Mutations in a nanobody designed against a bacterial MEKHLA domain-containing protein

The target was a bacterial MEKHLA domain-containing protein, with this sequence: MPPSAPQTTLLARIDDCYRALSGHDLYCPDAIADRYHWLHAQAPYAILAHDASADPVFFYANRCALRCFKYSEDEMLALPSRLSAAPANRAERQRLLDAVAQRGIADGYSGQRVDKQGNRFVIHDGEVWQLGFGSSAGWGQAALFWPSPRHTVVLA

The starting nanobody, numbered sequentially along its chain, was: EVQLLESGGGLVQPGGSLRLSCAASGRDASEYTMGWFRQAPGKGREFVATIRGSGGSTYYGDSVKGRFTISRDNSKNTAYLQMNSLRAEDTAVYYCAAAPPKIANVNNEALYFYWGQGTQVTVSS

The two are predicted to dock like this:
């Protein structure tokens, strides 16, 4: 499902935030001509973002995320992010929150999430980053994760 | 990129009407959610109304419900804000803004990435 022009713009802004914090772009093979189409429709890893409200709601999800969570796009983009979480290891969660507070980005996490049917699934090699880092008017938080360990994924 | 140009502001008496226009240019302008925000002197920016590109669903701030109507004409890539029964407290600079088509929190101004220059509306006897 190719992204619309507004979705492409949104994904480019998410990617810019990632680059500013990580020092590199979101992974996309060099041979790919349309980077944002690949990230949105083809990437073997999930990309998500939710807003900065008191009860954050997702406003972006790529195709991989939709497949993992088993929501339609319309359902996912109306979903409070708290409803996709499973209970987490508290020490690991706190370490992640501390890193994000200090540097705006954290990586190297894994855990469980909950899909639409209530089934748990494991995520691998997760990363989370602030949208609008260094601004008092931050606009949300983004995450990526791999549904299988990254080193085992065959890339096209 | 989308560019937005507002027009239609001015001076009007209480109880009067104005129609604001926001002409959008750029690729796929009709797909964007289009909204109006306003800012009175010394106040923060306030959500007024928004209309989605697909489906045309409309949303209004509580202070303007029943008095203001948002619409769009996709053949002209233009959103309109019809303001009726104007009150002194409607005096503000009105900004047109554009957001991705499927945001749930339509009143969250941080999700509007493109903004017009603003047009002044003054309601005074």
């Amino acid at each position: 499902m190719p992204p619309s022009a507004p979705q492409t713009t949104l994904l480019a802004r998410i990617d810019d935030c990632y680059r500013a914090l990580s020092g590199h772009d979101l992974y996309c093979p060099d041979a790919i001509a349309d980077r944002y189409h690949w990230l949105h429709a083809q990437a073997p890893y999930a990309i998500l973002a939710h807003d900065a409200s008191a009860d954050p709601v997702f406003f972006y999800a790529n195709r991989c995320a939709l497949r993992c969570f088993k929501y339609s796009e319309d359902e996912m983009l109306a979903l409070p992010s708290r409803l996709s979480a499973a209970p987490a290891n508290r020490a690991e969660r706190q370490r992640l929150l501390d890193a994000v507070a200090q540097r705006g980005i954290a990586d190297g996490y894994s855990g469980q999430r909950v899909d639409k049917q209530g089934n748990r699934f494991v995520i691998h090699d997760g990363e989370v980053w602030q949208l609008g880092f260094g601004s008092s008017a931050g606009w949300g938080q983004a995450a990526l994760f791999w549904p299988s360990p990254r080193h085992t994924v065959v890339l096209a | 990129e989308v560019q937005l140009l507002e027009s239609g502001g001015g001076l009007v008496q209480p109880g009067g009407s104005l129609r604001l226009s926001c002409a959008a240019s750029g690729r796929d302008a009709s797909e964007y959610t289009m909204g109006w925000f306003r800012q009175a002197p010394g106040k923060g920016r306030e959500f007024v109304a928004t209309i989605r590109g697909s489906g045309g669903s409309t949303y209004y701030g509580d202070s303007v419900k029943g008095r203001f109507t948002i619409s769009r004409d996709n053949s002209k890539n233009t959103a309109y804000l019809q303001m009726n029964s104007l009150r002194a407290e409607d005096t503000a600079v009105y900004y047109c803004a554009a957001a991705p088509p499927k945001i749930a929190n339509v009143n969250n101004e941080a999700l509007y990435f493109y903004w017009g220059q603003g047009t002044q509306v003054t309601v005074s006897s």

All structures and binding outcomes described here came from computation, and none was measured.

Trial 1 made the mutation K102->Q in CDR3 of the starting nanobody, which served as the parent sequence. The lysine formed salt bridges with the target's E73 and D74 and lay against its L77. Predicted affinity fell sharply. The mutant could not be placed on the target with confidence, so its contacts were unknown. Glutamine lacks the positive charge that probably suited this acidic stretch of helix.

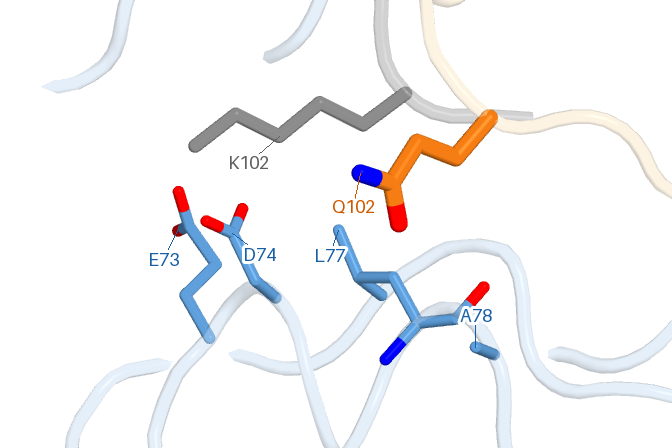
K102->Q beside target E73, D74, L77 and A78, with the old side chain in gray, the new one in orange and the target's residues in blue. In every panel, a dashed line is a polar contact in that particular model; the discussion ignores those that don't recur across predictions.

Trial 2 introduced A104->K in CDR3, where the alanine rested on target V57. Computed binding went far down, and no reliable complex emerged. A long, charged side chain was probably hard to accommodate where a methyl group had met a hydrophobic surface.

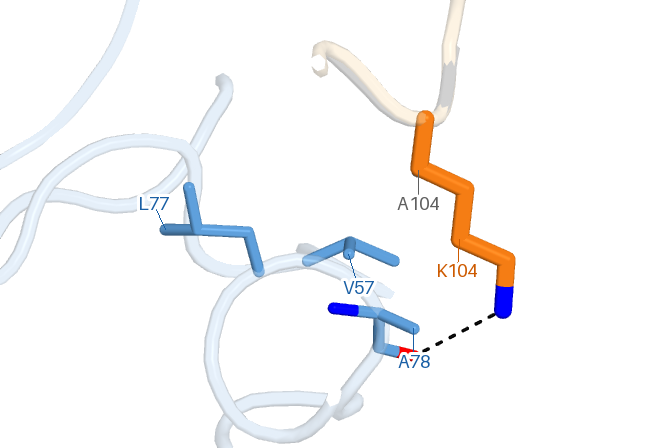
A104->K, with target residues V57, L77 and A78.

In trial 3, P101->Y replaced a CDR3 proline that sat against target P6. The mutant was a much poorer predicted binder, and its position on the target was uncertain. Proline is compact and restricts the backbone, so the change may have cost both a close fit and the shape of the loop.

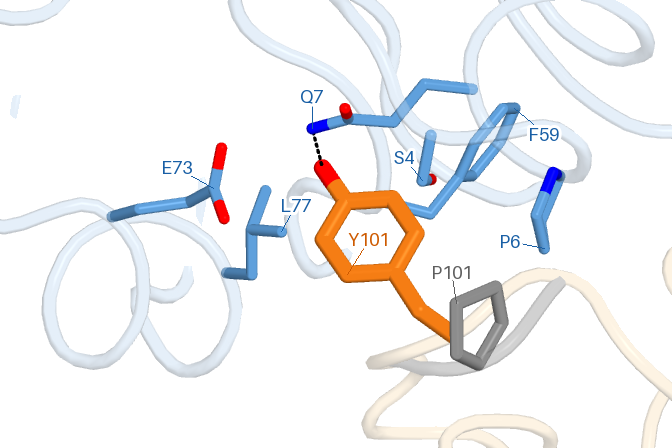
P101->Y among target residues S4, P6, Q7, F59, E73 and L77.

Trial 4 tested L111->F at a CDR3 leucine in contact with target F59. The predicted effect was strongly negative, with no trustworthy arrangement of the two chains. Since both side chains are hydrophobic, the likely difficulty was shape, a rigid ring needing room that the branched leucine did not.

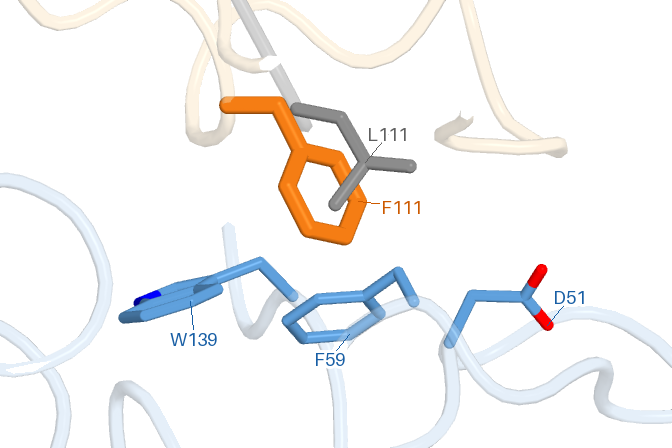
L111->F near target D51, F59 and W139.

Trial 5 returned to the alanine beside target V57, with A104->V. Predicted binding was greatly reduced, and the modelled complex was too uncertain to interpret. Valine adds only two carbons and no charge. Together with the lysine result, this suggested that the position had little spare room.

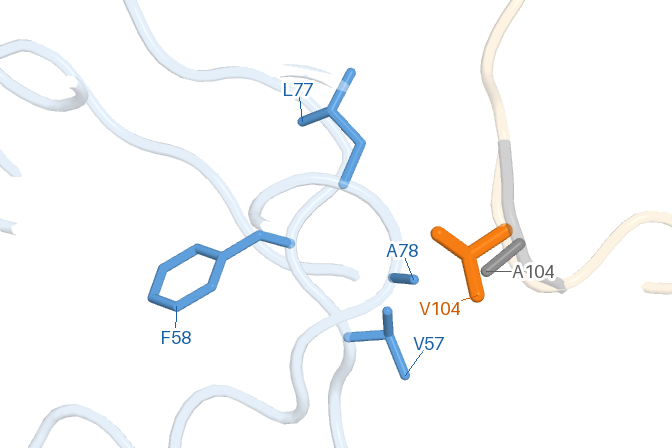
A104->V laid onto the pose of the parent sequence, with target V57, F58, L77 and A78.

Trial 6 moved to CDR1 with Y32->K, at a tyrosine that leaned on target P6. Predicted affinity fell steeply, and the mutant had no dependable placement. Aromatic rings often stack well against proline, and a flexible, charged lysine was probably a poor substitute for that flat surface.

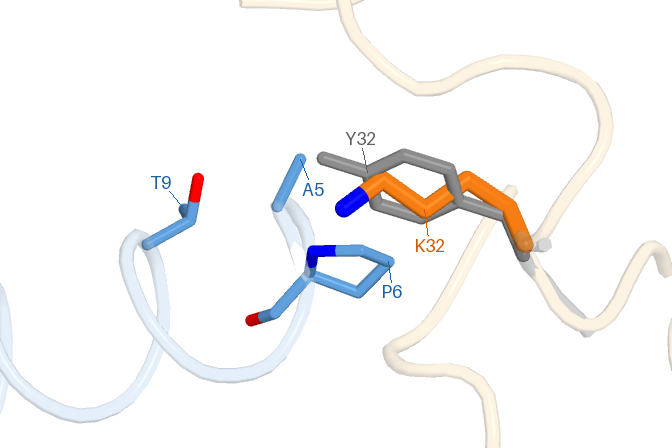
Y32->K superimposed on the pose of the parent sequence, with target A5, P6 and T9.

In trial 7, the mutation was E31->F, at the neighbouring CDR1 residue, which also touched target P6. Computed binding went down by a wide margin. No credible pose was available to explain why, although the ring may have been too bulky or too hydrophobic for this spot.

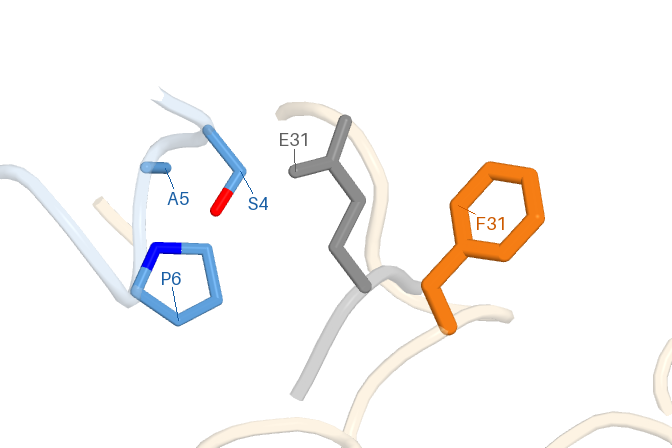
E31->F next to target S4, A5 and P6.

Trial 8 made N108->D in CDR3, where the asparagine only grazed target D51. This gave a far poorer predicted binder, again without a well-defined complex. The two side chains are nearly the same size, so repulsion between the new negative charge and D51 was a plausible cause. However, the same collapse after so many different mutations suggested a fragile starting interface, which made each individual explanation tentative.

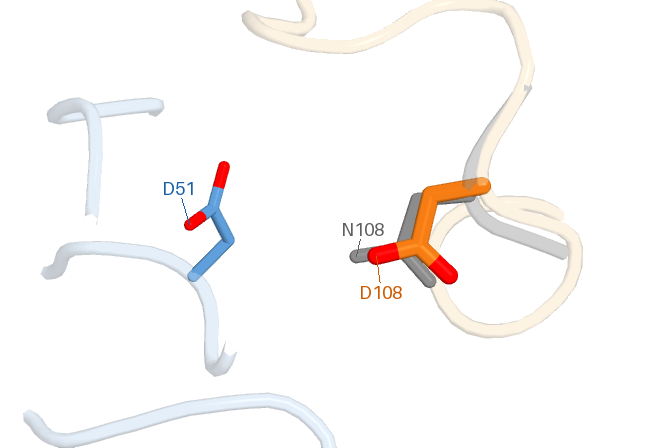
N108->D laid onto the pose of the parent sequence, with target D51.

Trial 9, still on the starting sequence, made N108->F at that same asparagine near target D51. Predicted affinity rose, and the mutant became the parent sequence. The ring lay against the target's D51, A52, S53 and W139. Elsewhere, binder N105 gained a hydrogen bond to the backbone of target D55, while binder D28 lost contact with target A5. A large, uncharged side chain apparently filled space that asparagine had left open, reaching the tryptophan without adding a negative charge beside D51.

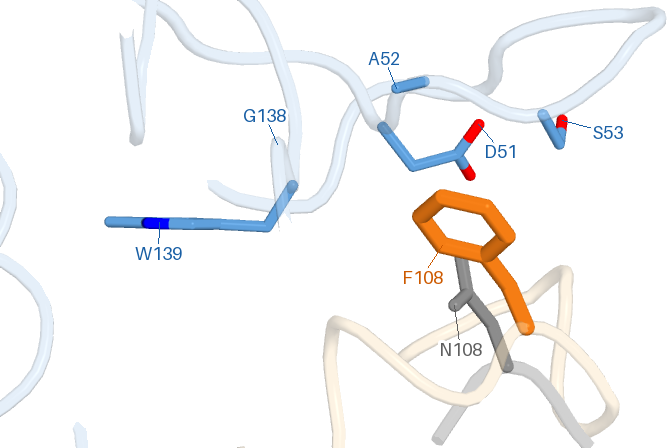
N108->F with target residues D51, A52, S53, G138 and W139.

Trial 10 added M34->L, at a CDR1 residue with no lasting contact with the target. The predicted effect was positive, and the mutation was carried forward alongside F108. Leucine did not engage the target either, but binder D28 regained its contact with target A5, and binder L111 reached target W139. This position usually points into the nanobody core, so the benefit may have come indirectly, through the way the loops were supported.

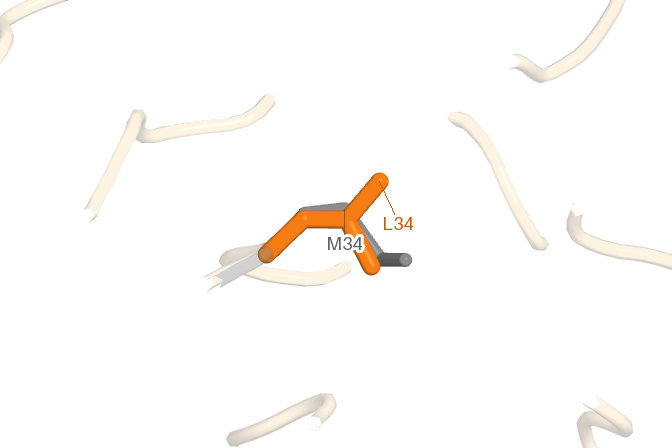
M34->L, with no target residue near enough to be drawn.

In trial 11, P101->L changed the proline that met target P6. Predicted binding was much reduced. The leucine only brushed target P6 and F59. Binder N105 also lost its hydrogen bond to the backbone of target D55, and binder L111 lost a contact with target D51. These losses further along CDR3, and the earlier tyrosine result, were consistent with the proline holding the loop in shape.

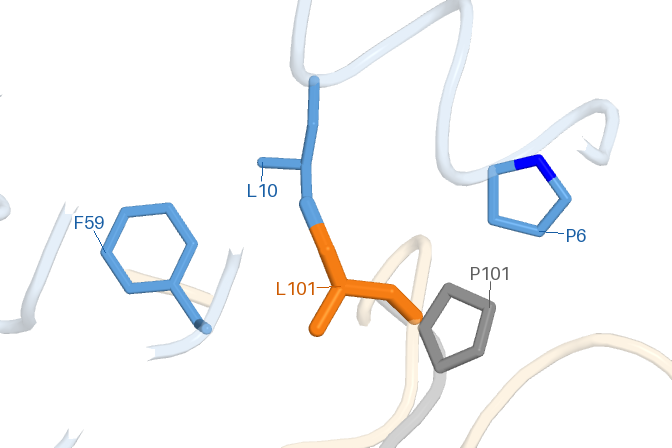
P101->L beside target P6, L10 and F59.

Trial 12 made F113->Y in CDR3, adding a hydroxyl to a ring that lay against target L10, R13 and W139. Computed binding went down sharply. The tyrosine formed a hydrogen bond to the backbone of target P6 and touched T9, L10 and R13, but no longer W139. Binder L111 also lost W139, and binder N105 lost its bond to target D55. Satisfying the hydroxyl may have drawn the ring toward the helix, at a cost that the new hydrogen bond did not repay.

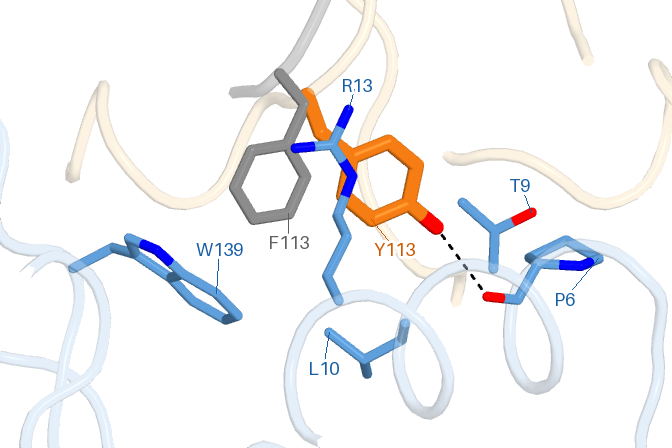
F113->Y among target P6, T9, L10, R13 and W139.

Trial 13 introduced A110->P at a CDR3 alanine resting on target W139. The mutant was a better predicted binder, and P110 joined L34 and F108 in the parent sequence. Proline touched the same tryptophan, so the contacts alone did not explain the gain. It may have stiffened the loop in a suitable conformation, or offered the indole a little more nonpolar surface.

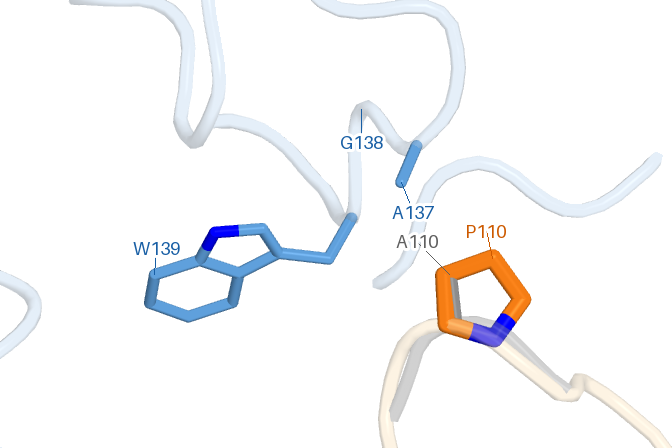
A110->P with target A137, G138 and W139.

Trial 14 tested Y114->W at the end of CDR3, where the tyrosine made only glancing contact with target T9 and R13. Predicted affinity fell, and the tyrosine was kept. Tryptophan settled against T9, while binder E31 gained contact with target P6 and binder F113 with target L10. However, binder D28 lost its hydrogen bond to the backbone of target A5 and its contacts with A5 and P6. The larger ring may have shifted the nanobody enough to loosen that part of CDR1.

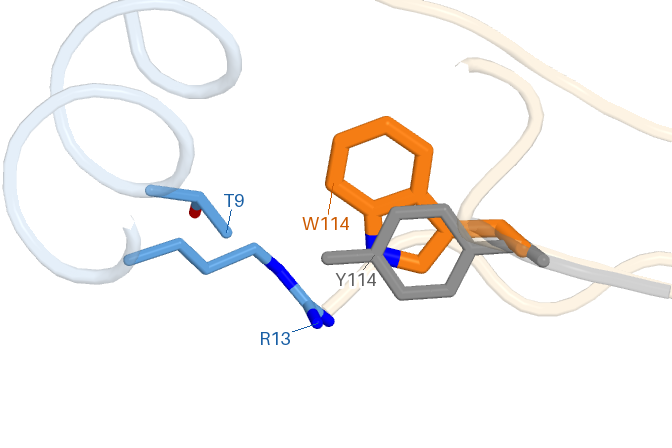
Y114->W near target T9 and R13.

Trial 15 repeated K102->Q on the current parent sequence, in which the lysine still paired with target E73 and D74 and touched L77. The predicted effect was negative. Glutamine kept the L77 contact and formed a hydrogen bond to D74, but both salt bridges were gone, as was a hydrogen bond from binder E31 to target S4. A neutral hydrogen bond apparently could not replace the charge pairing. The drop was smaller than in trial 1, perhaps because the rest of the interface was now more secure.

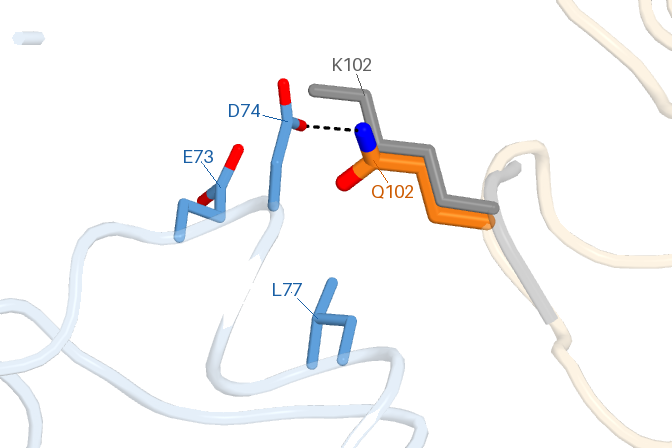
K102->Q beside target E73, D74 and L77.

In trial 16, F113->L replaced the phenylalanine, which in this parent sequence touched target R13 and W139. Predicted binding was severely reduced. Leucine met target P6 and T9 instead. Binder P100 and K102 gained close contact with target P6 and D74 respectively, but binder R27 and D28 came away from target A5, and D28 lost its backbone hydrogen bond there. Both substitutions at position 113 gave up W139, suggesting that a plain phenyl ring had the reach and character this site needed.

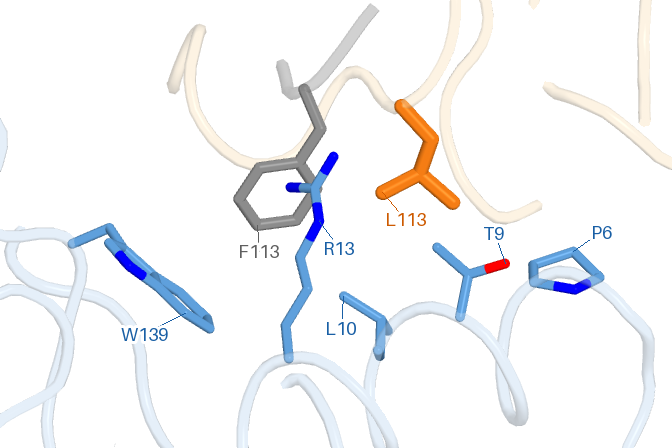
F113->L with target residues P6, T9, L10, R13 and W139.

Trial 17 made E31->D, shortening the CDR1 side chain that formed a hydrogen bond with target S4. Predicted binding was essentially unchanged, and the parent sequence kept its glutamate. Aspartate gave up the hydrogen bond and lay against target P6. The bond to S4 therefore seemed dispensable, at least when the residue stayed acidic and in contact with the target.

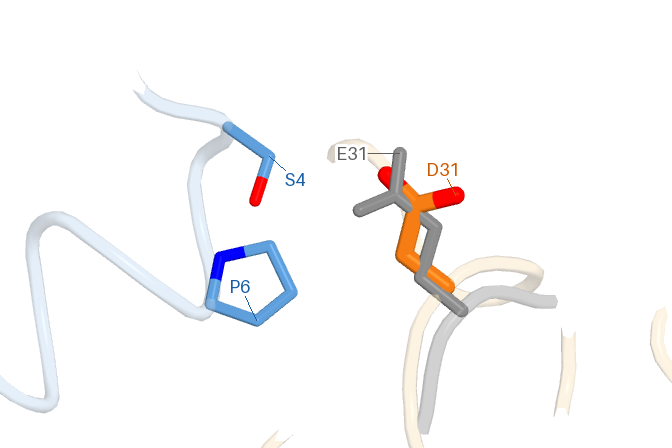
E31->D next to target S4 and P6.

Trial 18 tested K102->Y at the lysine that bridged target E73 and D74 and lay along L77. Computed binding went down heavily, and the lysine stayed. Tyrosine retained only the L77 contact. Binder E31 and F113 picked up target P6 and L10 respectively, while binder D28 lost its hydrogen bond to the backbone of target A5. As with glutamine, the missing positive charge was the likeliest cause.

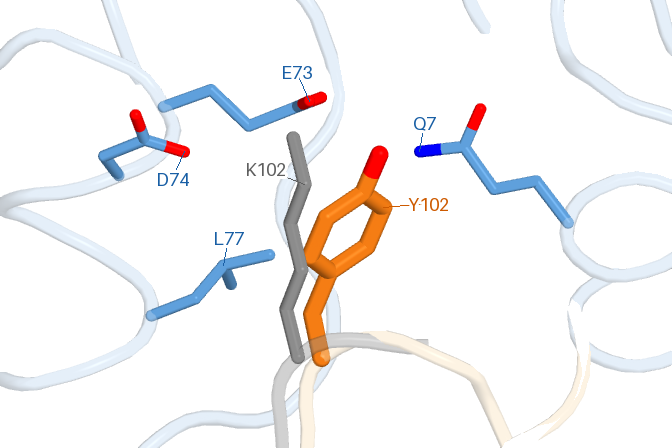
K102->Y among target Q7, E73, D74 and L77.

The best design was the one made in trial 13, carrying M34->L, N108->F and A110->P. It was a far better predicted binder than the starting nanobody, and its interface was modelled with confidence. Its sequence was: EVQLLESGGGLVQPGGSLRLSCAASGRDASEYTLGWFRQAPGKGREFVATIRGSGGSTYYGDSVKGRFTISRDNSKNTAYLQMNSLRAEDTAVYYCAAAPPKIANVNFEPLYFYWGQGTQVTVSS

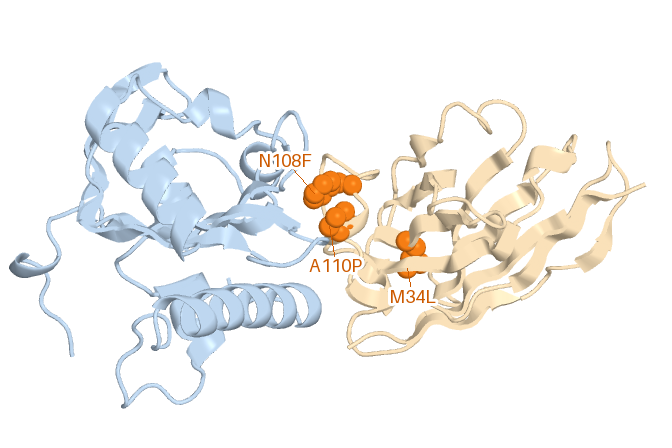
The whole final complex, with the target in pale blue, the binder in pale orange and the side chains that differ from the start as orange spheres.

Overall, the predictions favored a nonpolar CDR3 cluster around target W139. It consisted of phenylalanine at binder position 108, which also covered target D51 to S53, proline at 110, leucine at 111 against target F59, and phenylalanine at 113 beside target R13. They also favored a positive charge at binder position 102, facing target E73 and D74, and a small alanine at 104 against target V57. Target P6 was best served by the binder's P101 and Y32, and leucine was preferred at binder position 34, away from the interface. Binder N105 supplied hydrogen bonds to target D51, S53 and D55, and binder D28 one to target A5, although neither position was mutated.

The predictions disfavored removing the charge at binder position 102, enlarging 104, 111 or 114, replacing P101 or F113, and placing an acid at 108 or a lysine at 32. Position 31 accepted either acidic residue, whereas phenylalanine did poorly there. That result, like those at 32, 104 and 111 and for the acid at 108, came only from the apparently fragile starting sequence. In the later designs, new contacts did not improve predicted binding when they came at the expense of the cluster on target W139 or the hold of binder D28 on target A5.